# Changes to a minibinder against a type VI secretion lipoprotein

A helical cysteine, with a histidine beside it, marks the binding site on this target, a bacterial type VI secretion system-associated lipoprotein. Nearby strands and loops mix hydrophobic side chains with acidic ones.

Target sequence: MDKIINIKHKNTLNIKYFVFFIIFCLTGCSYFRKDNINFSIKADKNLNLNIHNKPSPLVISIYQLSSDEDFRKASLDTLCHDPDIFEEDILSKKEIELRPRQILKIQEPLLPETKYIGIVAEFRNPNKNGWKEIIDFDDITPSKVKIDVEKSRMKIKIN

Starting minibinder, 64 residues: MPRLSYQFFNNYREYISLKEFLESRRAYYRGGVEAMFEVLMRYYEDPEYRAVVEQIIRDVEAEQ

Predicted structure:
Amino acid sequence: MDKIINIKHKNTLNIKYFVFFIIFCLTGCSYFRKDNINFSIKADKNLNLNIHNKPSPLVISIYQLSSDEDFRKASLDTLCHDPDIFEEDILSKKEIELRPRQILKIQEPLLPETKYIGIVAEFRNPNKNGWKEIIDFDDITPSKVKIDVEKSRMKIKIN
Amino acid sequence: MPRLSYQFFNNYREYISLKEFLESRRAYYRGGVEAMFEVLMRYYEDPEYRAVVEQIIRDVEAEQ
């Protein structure tokens, strides 16, 4: 009697746990992302003029971020010299060199926790706008990010 | 305790590779001018970089 009851009770609990496990796995699978993000970066011929008024290379950093608040507040000096101030928000950082007239295509694995893409261009004489850009992930599926880099600013287009 | 500016680092970017630029700037952030010079001196023996390293050192000294 006790053996039969225990066996049935165990089987019933195992079936219930199996159903919960399946539901849990299905929910988990919907959050599991294995996508890439593709950047197409095009440099103007007059990119980043130096002190001799000649085009020069530009350092661009691409961040994957879990939060945008500290990144939005950060000055260019802070981003270049004190990266630790928002270290918990940075999921990854990719640094590249862009040369005048260059077209770069970069594919990065999209990390599951990423909520924002931050892009910083280290212009010698940055405009007030366009040296730092933030892409909110609500508007991005795994798609292309086009970055047109002008003399002293970036322009971002998302597909 | 004068701090080298963003503009200072950007001025020498075009004279060295991206790797050397980032290594030297990171060294400065973590250990100041002394750490920065240690990184730059690794490239001093390369004749291609010797003049550039000497100019960067002079520029750092002028900022101090």

Every structure and outcome here is a computed view of the interface, not a laboratory measurement.

At the start, binder helix 1 sets Y6 against target L76, C80 and E122, and pairs R13 with target E97. Helix 2 lays L18 and L22 on the target's strands, and R25 and Y29 against target H81. Changes always refer to the binder, and each design is compared with the parent, the best design so far.

Design 1. When R13L, E38R and A62E are introduced, the predicted complex is much weaker. In the parent, R13 rests on target V59 and forms a salt bridge with target E97, while E38 and A62 make no lasting contact. Leucine cannot keep that bridge, but the variant has no reliable placement, and the loss cannot be assigned to one change.

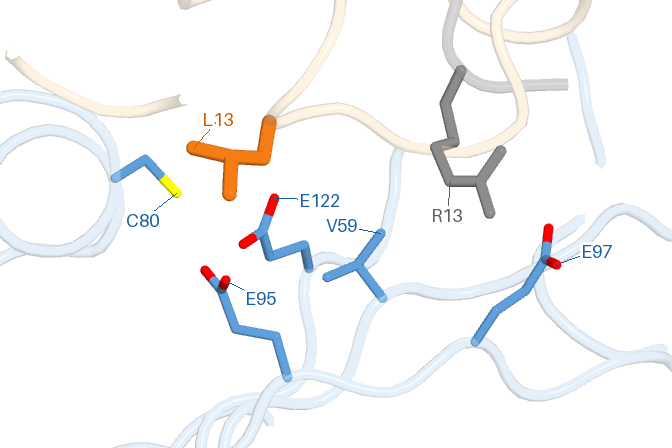
R13L overlaid on the parent's pose, with the old side chain gray, the new one orange, and target V59, C80, E95, E97 and E122 blue. Here and below, any dashes link polar atoms that lie close in one sampled model; the text follows the consensus of the predictions, so the two can differ.

Design 2. The modelled grip of the R13L, S17P, R42E variant loosens sharply, and no dependable binding mode emerges. Again the bridge to target E97 cannot form. Neither S17 nor R42 holds the target in the parent, though proline could restrict the loop before helix 2, and a charge reversal could disturb helix 3.

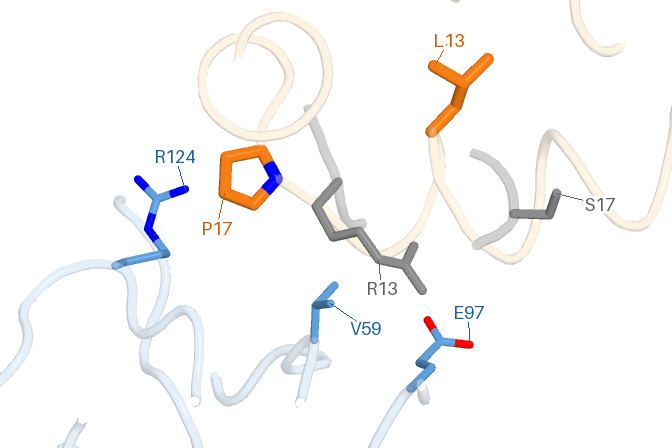
R13L and S17P overlaid on the parent's pose, near target V59, E97 and R124.

Design 3. The mutant carries F9A, F21W and R25A; predicted binding is greatly diminished, with no settled pose. In the parent, F9 and R25 both lean on target H81, and R25 also pairs with target E122. The alanines probably strip away this support, while tryptophan adds bulk where F21 only grazes target V59 and E122.

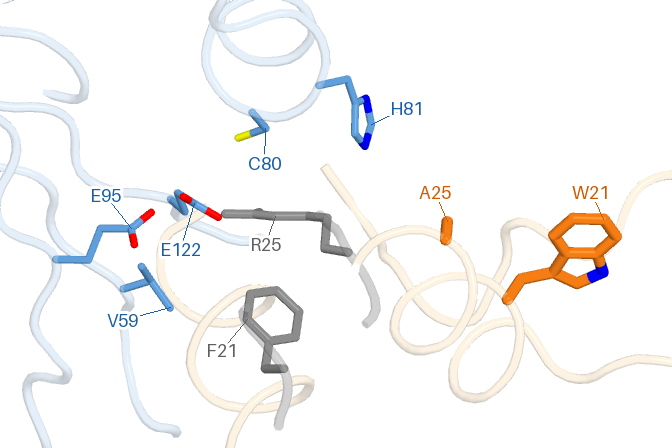
R25A and F21W overlaid on the parent's pose, near target V59, C80, H81 and E122.

Design 4. The variant carries R13L, K19E and A62E; predicted affinity rises above the parent's. L13 gives up the salt bridge but lies across target P57, L58, V59 and E97, a largely nonpolar patch that plausibly suits leucine. Binder E14 gains target P57 and loses a hydrogen bond to target N50, and Y6 lets go of target E122. E19 and E62 make no stable contact. Design 1 shares R13L and A62E, so the choice between E38R and K19E evidently matters, for reasons the contacts do not show. This becomes the parent.

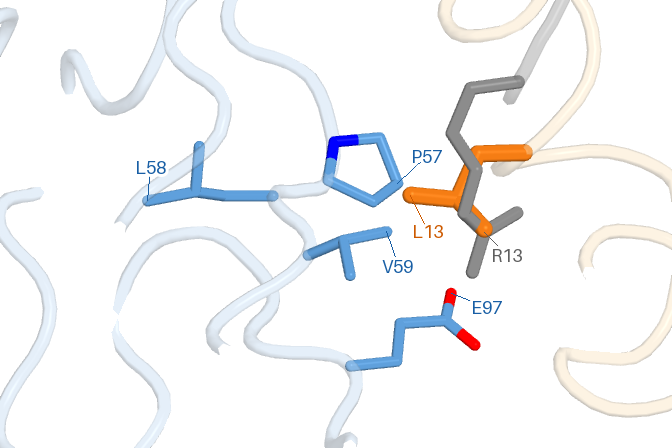
R13L beside target P57, L58, V59 and E97.

Design 5. With E20M, E45D and E61L introduced, the computed complex is tighter. None of these positions steadily touches the target, before or after. Binder R30 gains a salt bridge with target D84, which may help, although the contacts do not explain how the changes bring it about. All three carry forward into the new parent.

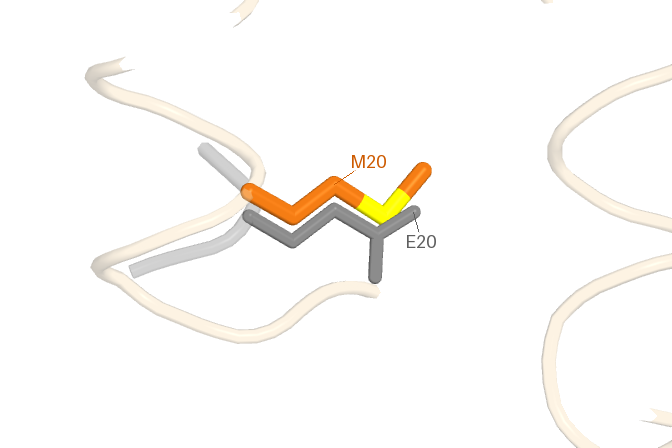
E20M, with no target residue near enough to draw.

Design 6. The predicted grip of the L18Y, F21R, R30Q variant loosens greatly, and its position becomes uncertain. The parent has L18 on target I96 and E97, F21 on target V59, and R30 paired with target D84. A bulkier ring on the strand, a charge beside valine and a lost salt bridge could each contribute.

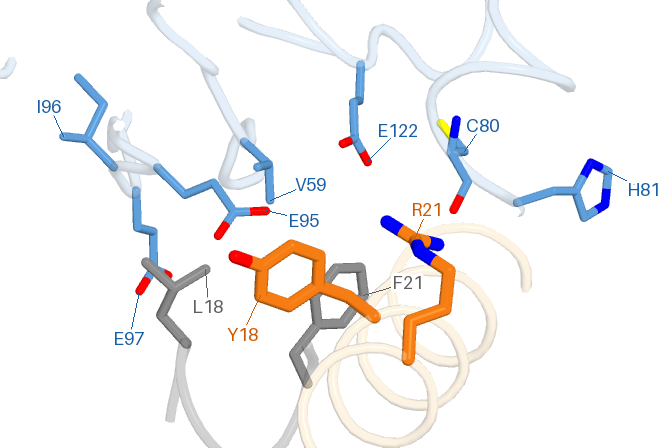
L18Y and F21R overlaid on the parent's pose, near target V59, E95, I96, E97 and E122.

Design 7. The mutant carries Q7E, Y29Q and R30Y; modelled binding is strongly diminished. E7 loses the packing and backbone hydrogen bonds that Q7 makes with target R124. Q29 bonds to the backbone of target C80 and H81, and Y30 replaces the salt bridge to target D84 with a hydrogen bond and packing. Elsewhere, binder Y6 gains a bond to the backbone of target E122 as N10 loses one. The new contacts apparently do not repay the losses.

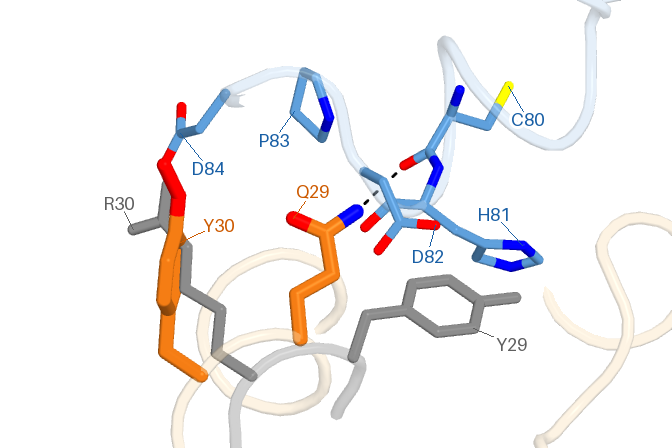
Y29Q and R30Y beside target C80, H81, D82, P83 and D84.

Design 8. The variant carries R3K, N10F and Y29R; expected affinity falls far below the parent's, with no trustworthy pose. R3 only brushes target H81, but N10 hydrogen-bonds to the backbone of target E122, and Y29 both rests on and bonds to target H81. Phenylalanine has no polar side-chain group and arginine no aromatic ring, so either swap may be costly.

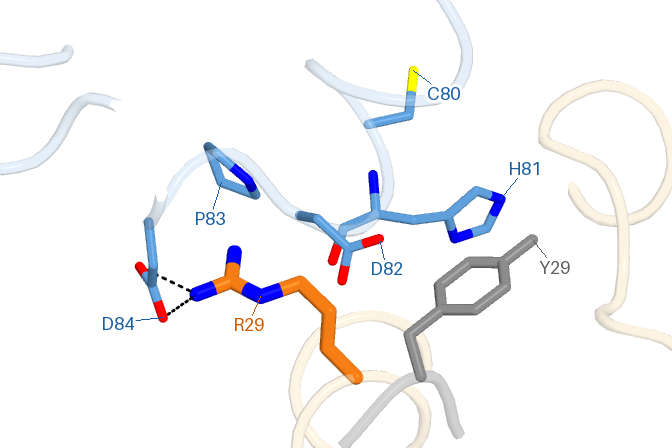
Y29R beside target C80, H81, D82, P83 and D84.

Design 9. When Q7W, N11W and R30E are introduced, the predicted complex is far weaker. Q7 and N11 both hydrogen-bond to target R124, whereas W7 hardly reaches it and W11 lies on target I51 instead. E30 puts a negative charge near target D84, in place of a salt bridge. Repulsion and lost hydrogen bonds are both likely costs.

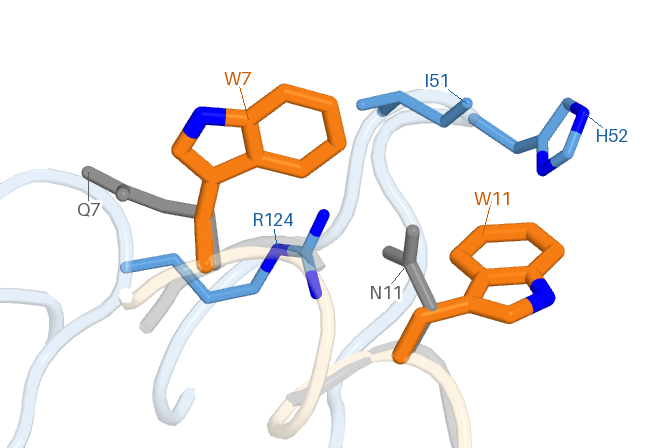
Q7W and N11W beside target I51, H52 and R124.

Design 10. The computed grip of the L18E, R25K, Y29A variant loosens severely, leaving no clear docking position. Glutamate brings an acid to where L18 meets target I96 and E97, which probably repels the latter. Alanine removes the ring that engages target H81, and lysine keeps the charge facing target E122 but alters its reach.

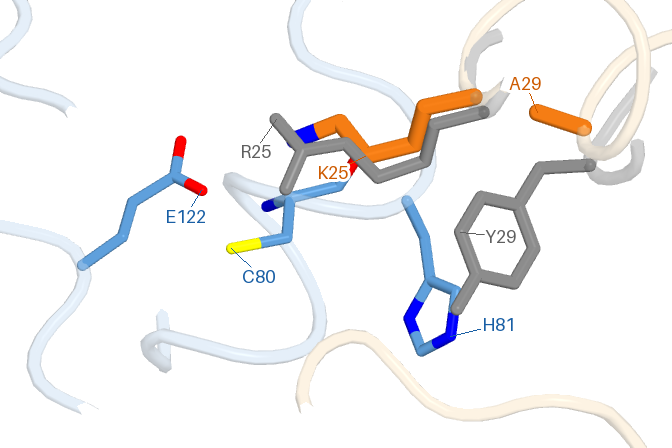
Y29A and R25K overlaid on the parent's pose, near target C80, H81 and E122.

Design 11. The mutant carries Q7L, L13A and R25M; predicted binding is greatly diminished, and the binder cannot be placed reliably. Leucine removes the amide beside target R124, alanine shrinks the cover over target P57, L58 and V59, and methionine cannot form a salt bridge with target E122. Any of these could account for the drop.

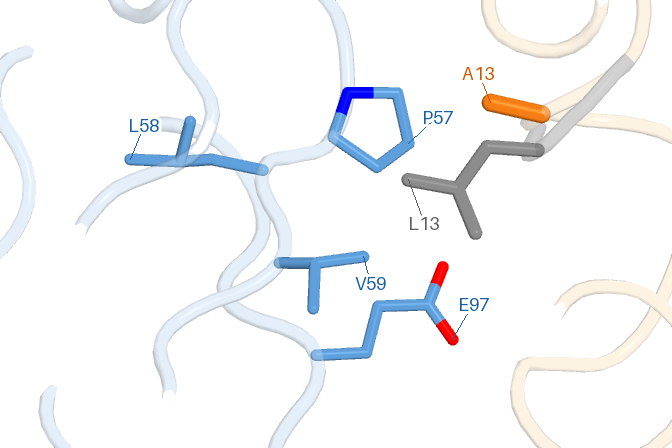
L13A overlaid on the parent's pose, near target P57, L58, V59 and E97.

Design 12. The variant carries Y6D, E14D and F21L; computed affinity drops far below the parent's, and the pose is unresolved. Y6 normally lies on target L76, D77 and C80 and bonds to the backbone of target F123. A short acid seems ill suited there, especially beside target D77. The other changes shorten side chains touching target P57 and V59, and their effects are not separated.

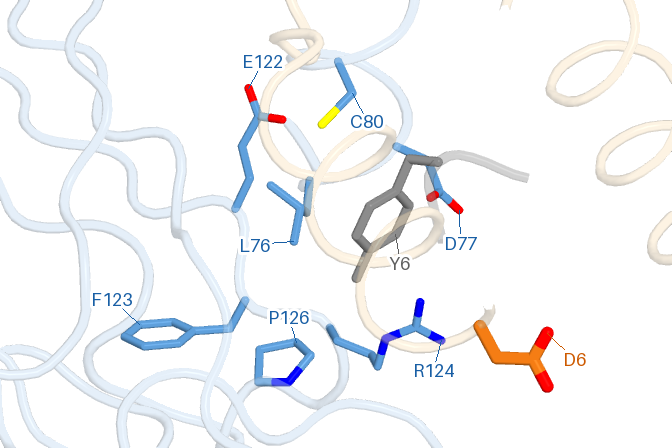
Y6D overlaid on the parent's pose, near target L76, D77, C80, E122 and F123.

Design 13. With R3A, L13F and L22Q introduced, the modelled complex is much weaker. F13 still covers target P57, L58 and V59 and adds target E97, while Q22 stays on target E95 and adds a hydrogen bond. Binder N10 and E14 gain bonds to target R124, as Q7 stops packing there and position 3 loses its faint touch on target H81. These contacts do not explain so large a drop.

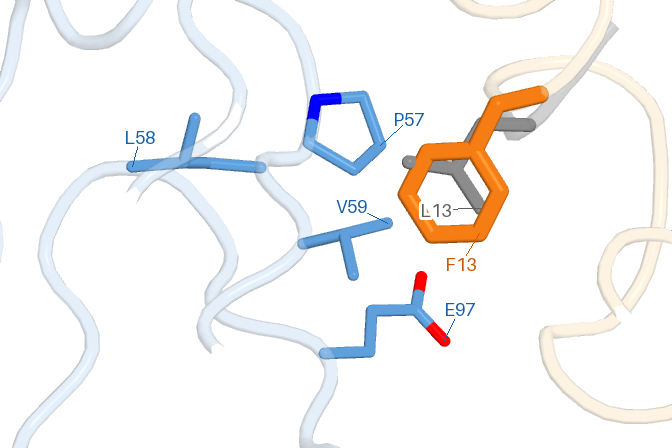
L13F beside target P57, L58, V59 and E97.

Design 14. The predicted grip of the F21L, A35P, P47E variant tightens greatly. L21 only skims target V59, where F21 packs, and positions 35 and 47 remain without stable contacts. Binder Y6 trades target D77 for target H81 and E122, gaining a backbone hydrogen bond with the histidine. N10 loses its bond to the backbone of target E122, and L13 leaves target V59. A smaller residue 21 or the relocated proline may let the helices settle differently, but neither is isolated. This becomes the parent.

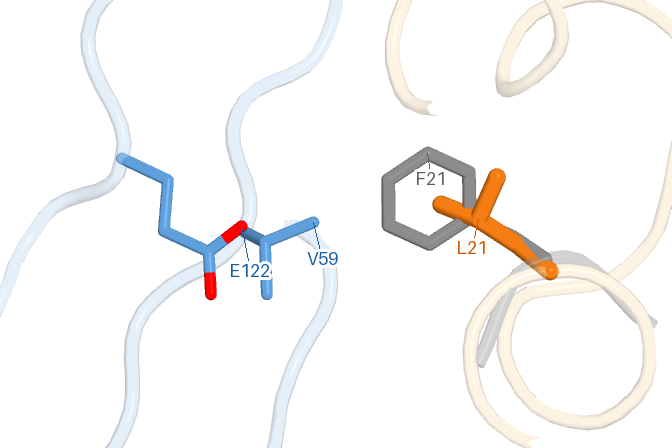
F21L beside target V59 and E122.

Design 15. The mutant carries Y6E, Y29F and R30E; expected binding is sharply diminished, with no credible pose. Glutamate replaces the ring nested among target L76, C80, H81 and E122, and another faces target D84 where R30 forms a salt bridge. Both probably meet repulsion. F29 also lacks the hydroxyl that presumably bonds to target H81.

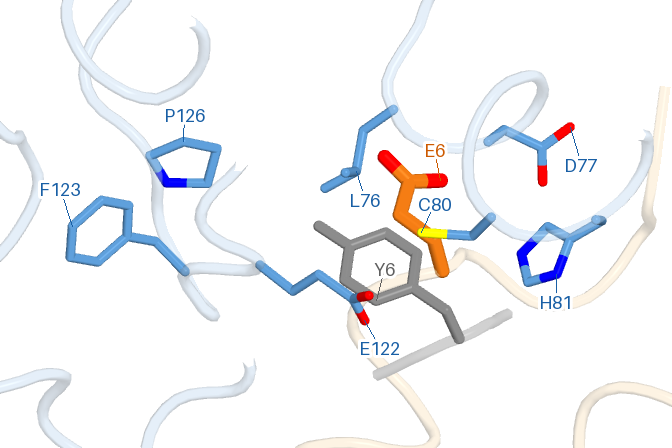
Y6E beside target L76, D77, C80, H81, E122 and F123.

Design 16. The variant carries L13I, R25K and Y29F; predicted affinity falls far below the parent's. I13 keeps target P57 and E97, and K25 keeps the bridge to target E122. F29 rests on target H81 and P83 but loses the hydrogen bond to the histidine and the contact with target C80. Binder L18 also slips off target V59 and E95. Together, these conservative changes seem to disturb a close fit.

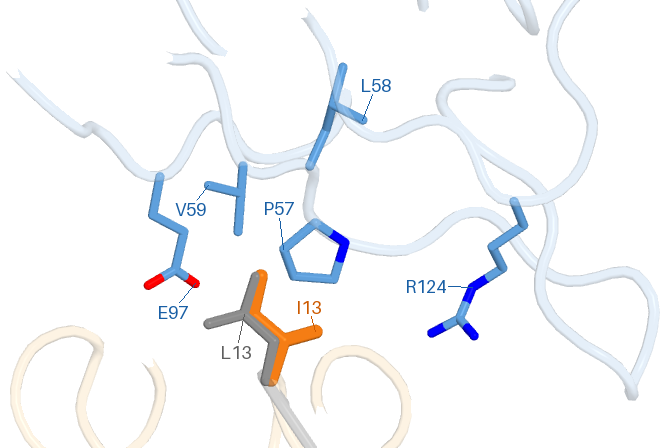
L13I beside target P57, L58, V59, E97 and R124.

The best overall is design 14, predicted to bind far better than the start, with a confidently modelled interface. It carries R13L, K19E, E20M, F21L, A35P, E45D, P47E, E61L and A62E.

Final sequence: MPRLSYQFFNNYLEYISLEMLLESRRAYYRGGVEPMFEVLMRYYDDEEYRAVVEQIIRDVLEEQ

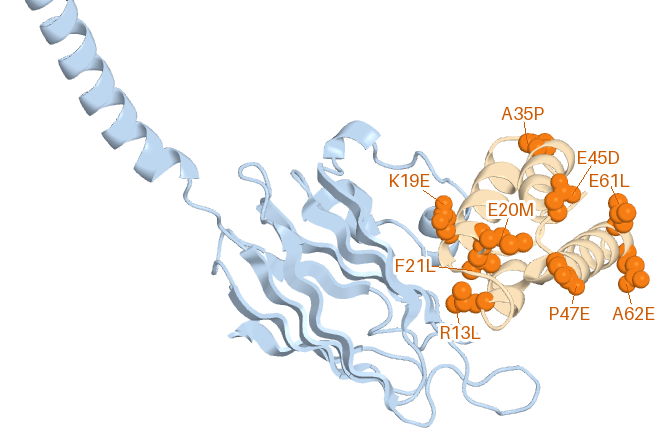
The whole final complex, with the target pale blue, the binder pale orange, and side chains that differ from the start as orange spheres.

The predictions favor a binder with tyrosine at position 6, set among target L76, C80, H81 and E122 and bonded to the backbone of target F123, and another at 29, against target C80 and H81. They favor leucines at 13, 18 and 22 along target P57, V59 and E95 to E97, with leucine also accepted at 21. Around these, binder R25 and R30 pair with target E122 and D84, and the amides of N10 and N11 bond to target E122 and R124.

The predictions disfavor designs with acids at binder positions 6, 18 or 30, large aromatics at 7, 10 or 11, or replacements for R25, Y29 or L13, even similar ones. Because the changes come in groups, each preference is an inference. Positions away from the interface also deserve attention, since every predicted gain includes changes there.